Designing a nanobody against a GIY-YIG nuclease family protein

The target is a GIY-YIG nuclease family protein from Pelagerythrobacter marinus.

Target sequence: MSVYFMTCRSLGQVKIGHSCNPQRRLETLQSGCPMPLVIEATMRGGRAQEMALHSRFAAHRRQGEWFELTPEIDALITERRRAQNDKWFKRQGLVSELEKAA

Starting nanobody, numbered sequentially along the chain: EVQLVESGGGLVEAGGSLRLSCVASGLTSSIDSMAWFRQVPGQEREFVSHIFWTGDRKYYADSVKGRFTISRDNAKNAMYLQMNELKPDDTAVYYCAARGYIGFIGITVENAKFWGQGTQVTVSS

The two are predicted to dock like this:
């Protein structure tokens, strides 16, 4: 069971949910949504972890499990995504490099 | 539907440089990452480099690190591979690959959604 951060960057929103198969969940949601959706990060946990995140970010809720993609939430997603990306590529025998700031 | 078109391949002497381009067209909002792979006839496609549309990290195979640089131009829906200090072992068909929906793992040959037709790079000694 994983908590997922599914972003719609064109609308500046993120869905914080949980699923045993986040990729299948996204495929289902994307088929009914004309805006591009991306699972940018996951973490271990189920409903309890999801509810903790919902409570933490309650002031930024838009509707249901969707929240404004605020700088704080974006930073959380970015930190987790970078860790997951680096771990995945390390398992492939690859070394990560940061993109230089413009 | 997304179409990927590679360009910039050719014949170059060892030690030389080439810059590959991959331009995406169609429903480009459906992709979240792109990668370069290469293939020598009779071998499997080999990972070269990867870039996420929404990330700030670049990834390279050990054999090309320090010589190749991946970059992107989101306004043009384009990805580039600057290849410096080319060696005969870099000779291959280079493929652009793209995938959407999952921004926390890299593209593999198995999970790529879209592929270009490839561009030949030949490095003579």
């Amino acid at each position: 069971m994983s908590v997922y951060f599914m972003t719609c960057r064109s609308l500046g929103q993120v869905k914080i949910g949980h699923s045993c198969n986040p990729q299948r969940r996204l495929e289902t949601l994307q088929s009914g949504c004309p805006m591009p959706l991306v699972i940018e990060a996951t973490m271990r946990g189920g409903r309890a972890q999801e509810m903790a995140l919902h409570s933490r970010f309650a002031a930024h809720r838009r509707q249901g499990e969707w929240f404004e993609l605020t700088p704080e939430i974006d930073a959380l997603i970015t930190e987790r995504r970078r860790a997951q990306n680096d771990k995945w590529f390390k398992r492939q025998g690859l070394v990560s490099e940061l993109e230089k700031a413009a | 539907e997304v179409q990927l078109v590679e360009s910039g391949g050719g014949l170059v002497e060892a030690g030389g440089s080439l810059r590959l381009s991959c331009v995406a067209s169609g429903l480009t909002s459906s992709i979240d990452s792109m990668a370069w792979f290469r293939q020598v006839p009779g071998q499997e496609r080999e990972f070269v480099s990867h870039i996420f549309w929404t990330g700030d990290r670049k990834y390279y195979a050990d054999s090309v690190k320090g010589r190749f640089t991946i970059s992107r131009d989101n306004a043009k829906n384009a990805m580039y591979l600057q290849m410096n200090e080319l060696k005969p072992d870099d000779t291959a068909v280079y493929y652009c690959a793209a995938r959407g929906y999952i921004g926390f793992i890299g593209i593999t040959v198995e999970n790529a959604k879209f592929w270009g037709q490839g561009t030949q790079v030949t490095v003579s000694s």

All structures and outcomes here are a model's predictions, plausible but untested by experiment.

The first design, T54S/R99T/G103N, is predicted to be damaging. Binder S54 gains a hydrogen bond to target R81, and position 99 makes no lasting contact either way. In CDR3, N103 hydrogen bonds to target Q23, but both it and Y101 lose their backbone hydrogen bonds to target I39. That loss is a plausible cause, though the three changes cannot be separated.

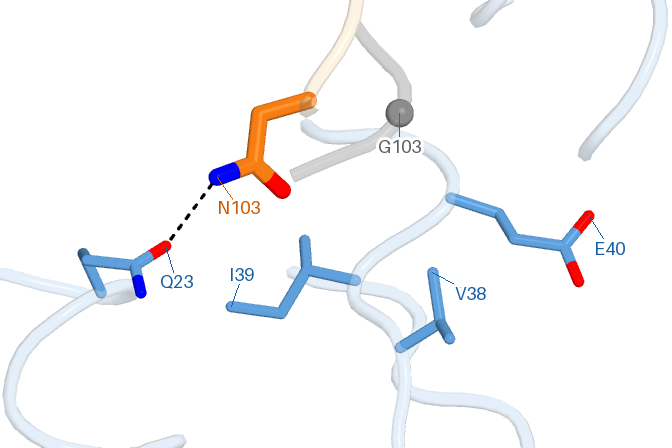
G103N, with the old residue in gray, the new one in orange, and target Q23, V38, I39 and E40 in blue. These views use one predicted model apiece and draw its polar contacts as dashes; the text goes by what most predictions agree on, which may be fewer bonds.

G103E alone is inferior by the score to its parent, the best design so far, which is still the starting sequence. The glutamate rests against target I39, but the same backbone bonds disappear. Side-chain contact seems a poor substitute for pairing with this target strand.

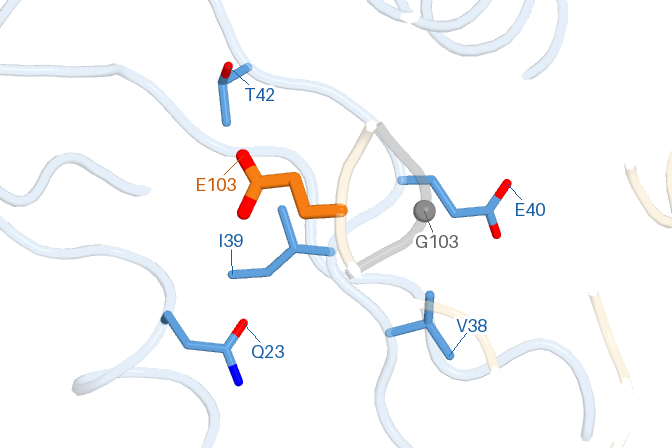
G103E beside target Q23, V38, I39, E40 and T42.

K58R, in CDR2, is predicted to be tolerated, with no real gain, so the parent stays. The position loses its backbone bond to target E97 and only grazes target E99. Binder R57 and K65 pick up hydrogen bonds to the same target loop, which may compensate.

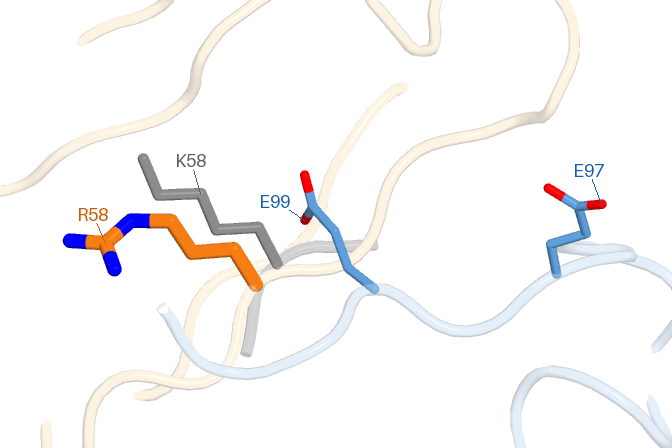
K58R with target E97 and E99.

For S29I/H50L/I102M, the predicted effect is negative. Binder I29 finds no stable partner, L50 still lies against target F89, and M102 touches target I39 as well as Q23. Binder R57 and Y59 lose packing against target D86 and N85, respectively, but no single change can be blamed.

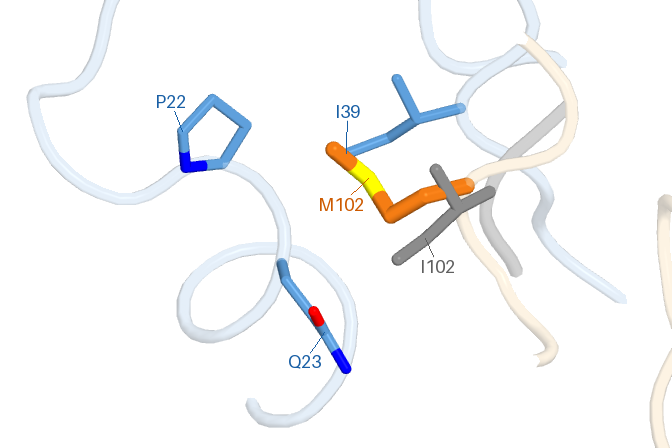
I102M near target P22, Q23 and I39.

G106R is predicted to be severely damaging. The parent's glycine just brushes target W88 and F89, and with arginine the nanobody can no longer be placed reliably. There may be no room for a long, charged side chain beside those aromatic rings.

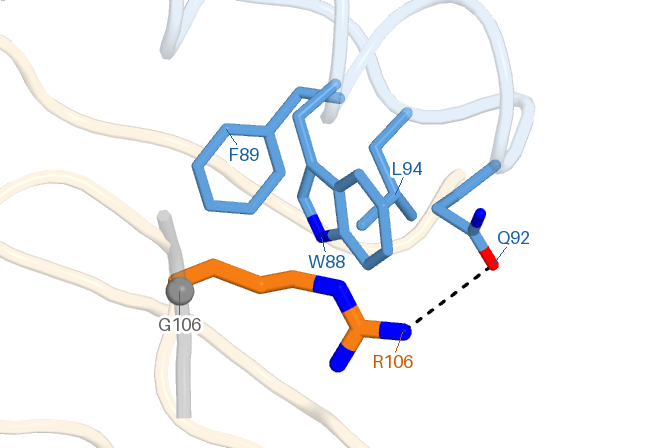
G106R with target W88, F89, Q92 and L94.

G103I comes out about level by the score and is not kept. Isoleucine preserves the backbone bond to target I39, lies against target V38, E40 and R81, and bonds through its backbone to target N85. Position 103 can apparently hold a sizeable side chain if the strand pairing survives.

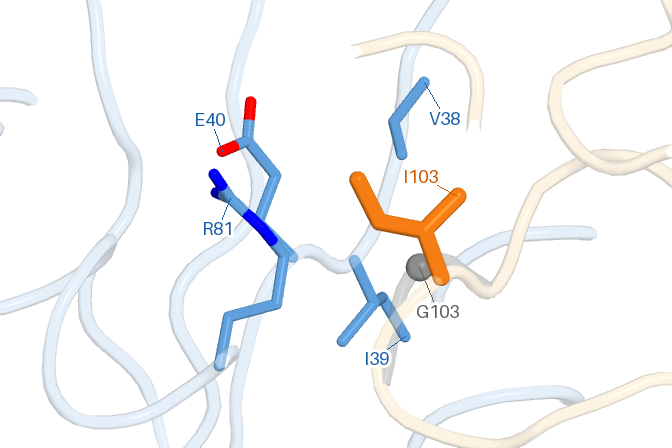
G103I among target V38, I39, E40 and R81.

D32I, in CDR1, is predicted to be advantageous and becomes the parent. Both residues touch target V38, but a hydrophobic isoleucine probably suits that valine better than a carboxylate, which is costly to shield from water. Binder W53 also gains contact with target E40, while binder R57 loses packing against target D86.

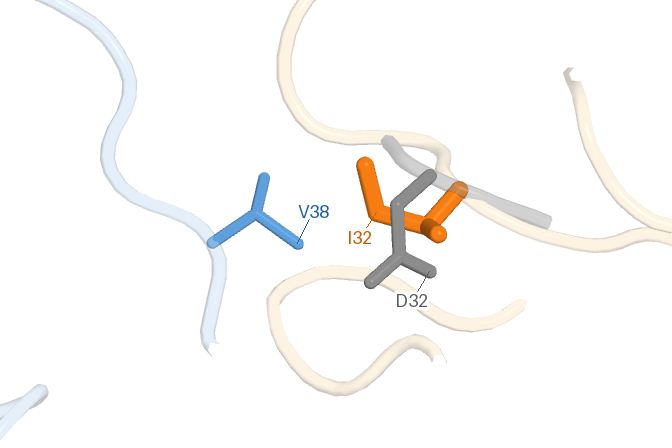
D32I next to target V38.

I105T is superior by the score and is carried forward. Like isoleucine, the smaller, more polar threonine sits against target W88 and makes a backbone hydrogen bond to target N85, so local contacts do not explain the gain. CDR2 may settle better, since its D56 gains a backbone bond to target E99 and its R57 packs against target D86 and L98.

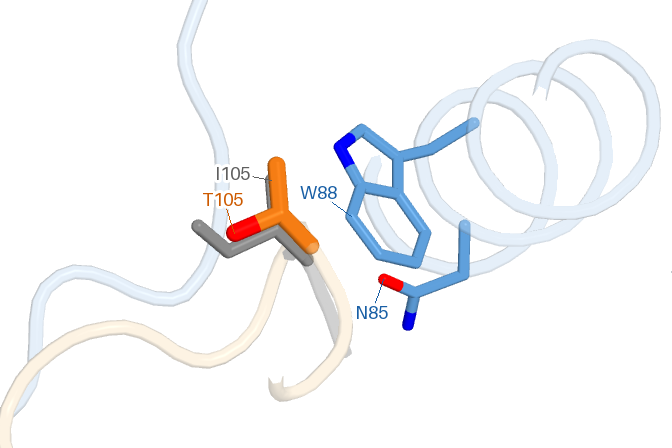
I105T with target N85 and W88.

The predicted effect of F104W is strongly negative. The CDR3 phenylalanine nestles between the target's I39 to T42 strand and its helical Q84. Tryptophan keeps target I39, T42 and Q84 but loses E40 and A41, suggesting that the larger ring fits poorly. CDR2's contacts with the target's C-terminal tail also rearrange.

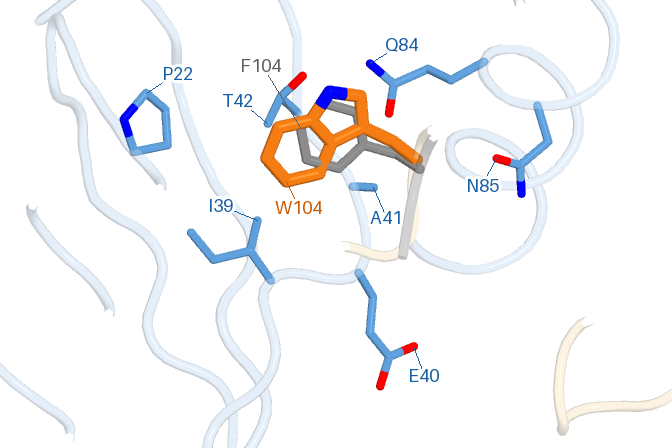
F104W with target I39 to T42, Q84 and N85.

H50M, in CDR2, is far inferior by the score. Both side chains touch target F89, and binder D56 even gains a salt bridge to target R81, so the contacts leave the drop unexplained. Perhaps histidine's flat ring suits F89 better than a flexible chain does.

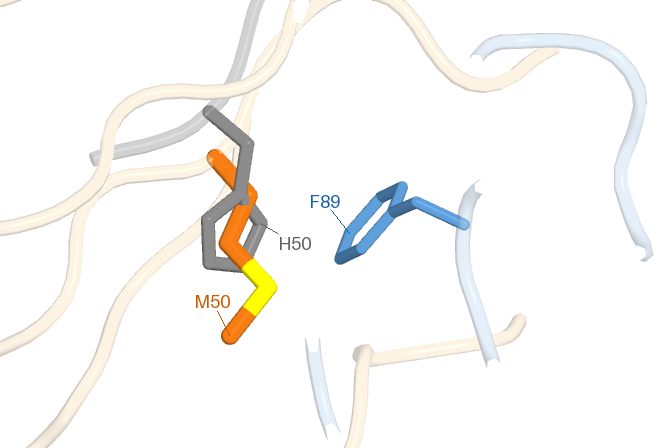
H50M beside target F89.

S30F has a positive predicted effect and joins the parent. The CDR1 serine had no consistent partner, whereas phenylalanine reaches target Q30 and P36. Aromatic rings pack well against proline, and this added patch seems to outweigh the loss of backbone bonds to V95 and E99 in the target's tail.

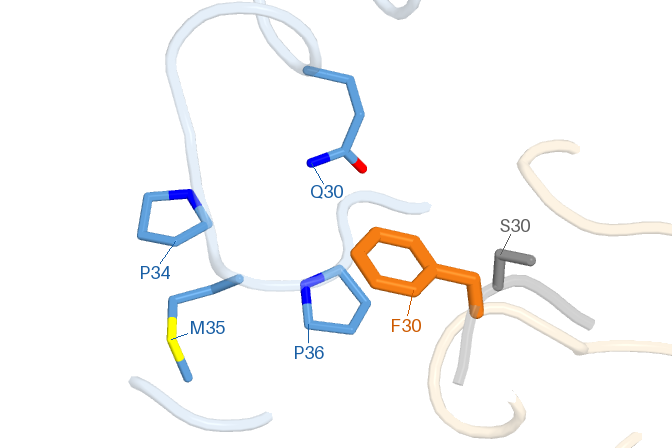
S30F with target Q30, P34, M35 and P36.

G103P is predicted to be damaging. Proline touches target I39, but glycine's backbone bonds to target I39 and N85 are gone. Proline has no amide hydrogen to donate and restricts the backbone, which probably upsets the pairing. Binder F30 and I32 also slip off target P36 and V38.

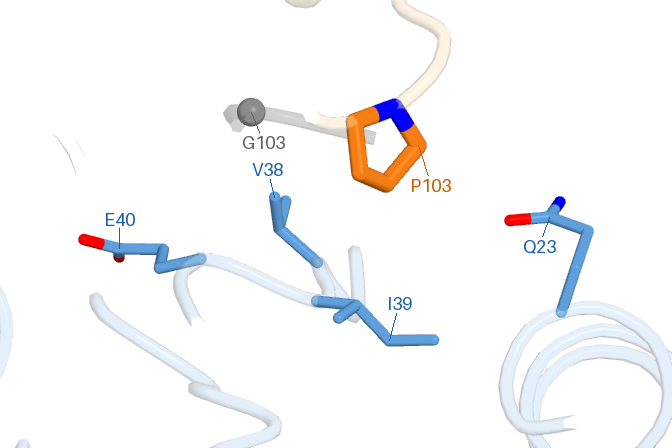
G103P near target Q23, V38, I39 and E40.

With G103A, the predicted effect is neutral, and glycine stays. Alanine retains both backbone bonds and adds contact with target E40. Across the variants at binder position 103, the outcome appears to follow the bond to target I39 more than side-chain size.

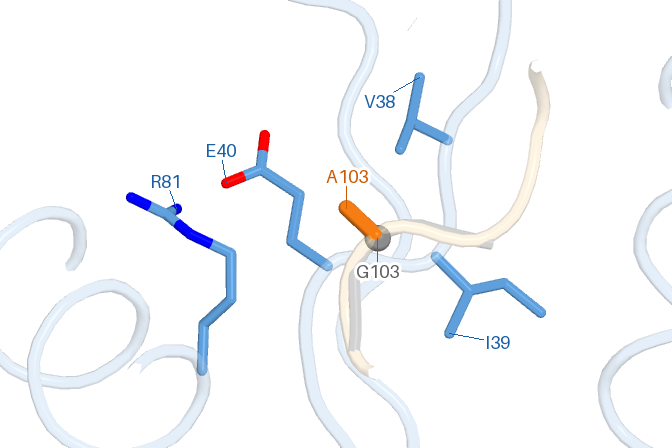
G103A with target V38, I39, E40 and R81.

G55E/Y101G/E110S is superior by the score, and all three changes are kept. In CDR2, E55 forms salt bridges with target R81 and R82 where glycine had no partner, while D56 gives up its bridge to R82. Binder G101 sheds the tyrosine's packing against target L26 and Q30 but keeps the backbone bond to target I39. Binder position 110 has no regular contact before or after. The charge pairing is an appealing explanation, though it is never tested alone.

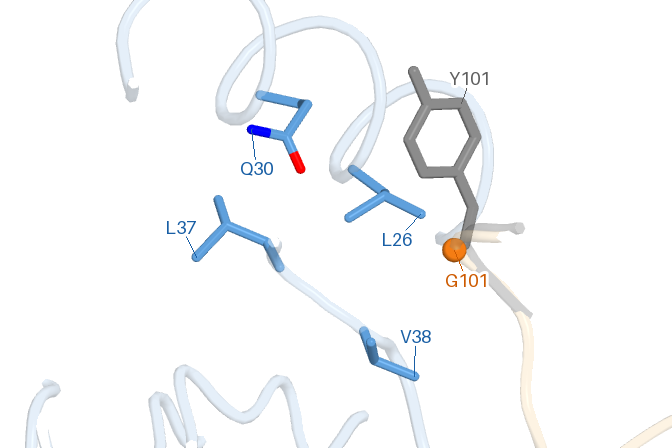
Y101G near target L26, Q30, L37 and V38.

F30I/G101V/I102F is predicted to be highly damaging. Binder position 30 trades target M35 and P36 for V38, while V101 and F102 in CDR3 both reach target L26. Further off, binder F47 loses target F89, and binder Y59 loses packing against target N85 and D86. Together, the changes may tilt the nanobody away from that helix.

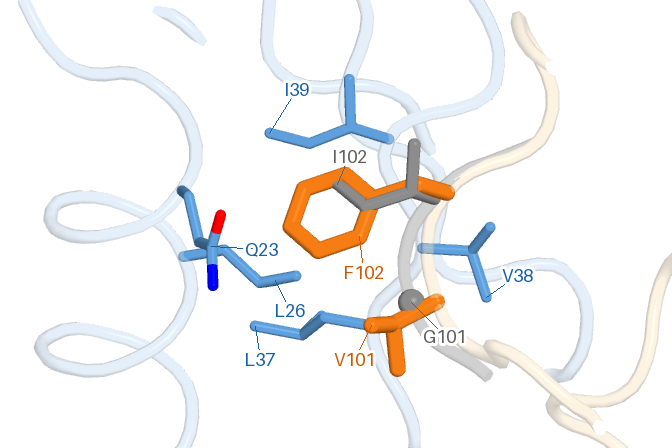
I102F and G101V with target Q23, L26, L37, V38 and I39.

By the score, F30S/F52Y/T105P is far inferior to the parent. Binder S30 lets go of target M35 and P36. Binder Y52 gains contact with target R81 and a hydrogen bond to N85 but leaves F89, and binder P105 keeps target W88 but loses the backbone bond to N85. Binder F104 also comes away from target I39, E40 and A41. Any of these losses could contribute.

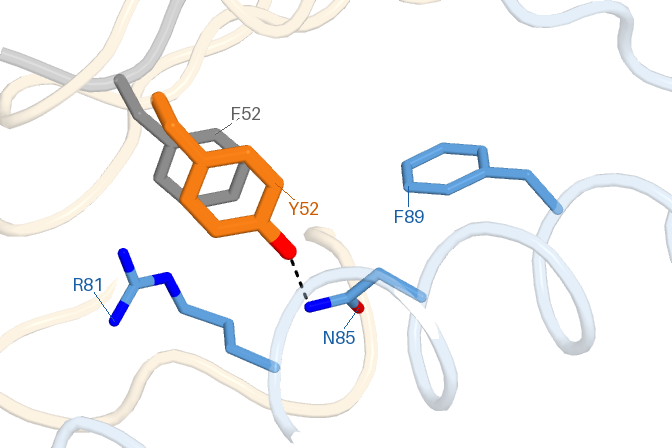
F52Y with target R81, N85 and F89.

The best design overall is S30F/D32I/G55E/Y101G/I105T/E110S, far superior to the start by the score and with a confidently predicted interface.

Final sequence: EVQLVESGGGLVEAGGSLRLSCVASGLTSFIISMAWFRQVPGQEREFVSHIFWTEDRKYYADSVKGRFTISRDNAKNAMYLQMNELKPDDTAVYYCAARGGIGFTGITVSNAKFWGQGTQVTVSS

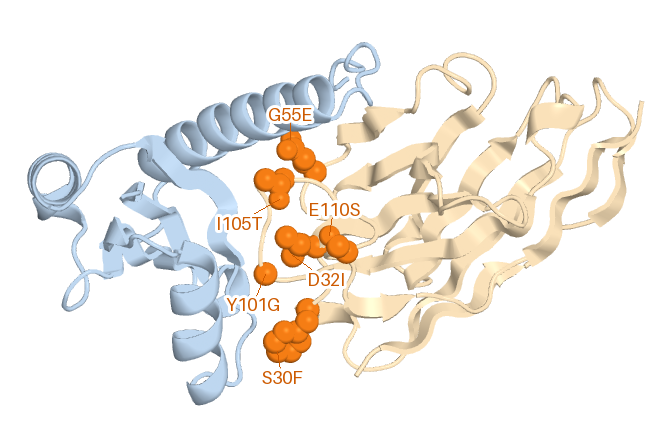
The final complex, with the target in pale blue, the binder in pale orange and the side chains that differ from the start as orange spheres.

Against this target, the predictions favor a CDR3 that pairs with target I39 through the backbones of positions 101 and 103. Glycine serves at both, and alanine or isoleucine is tolerated at 103. They favor phenylalanine at binder 104, between the target's strand and helix, and threonine at binder 105, which joins T108 against target W88. Ring side chains at binder F47, H50, F52 and Y59 gather around target F89. The favored design also matches charges, with binder E55 facing target R81 and R82 and binder R57 facing target D86. In CDR1, hydrophobic F30 and I32 cover target M35, P36 and V38.

The predictions disfavor glutamate or proline at binder 103, tryptophan at 104, arginine at 106 and methionine at 50. They also argue against adding contacts at the expense of the strand pairing or the packing around target F89.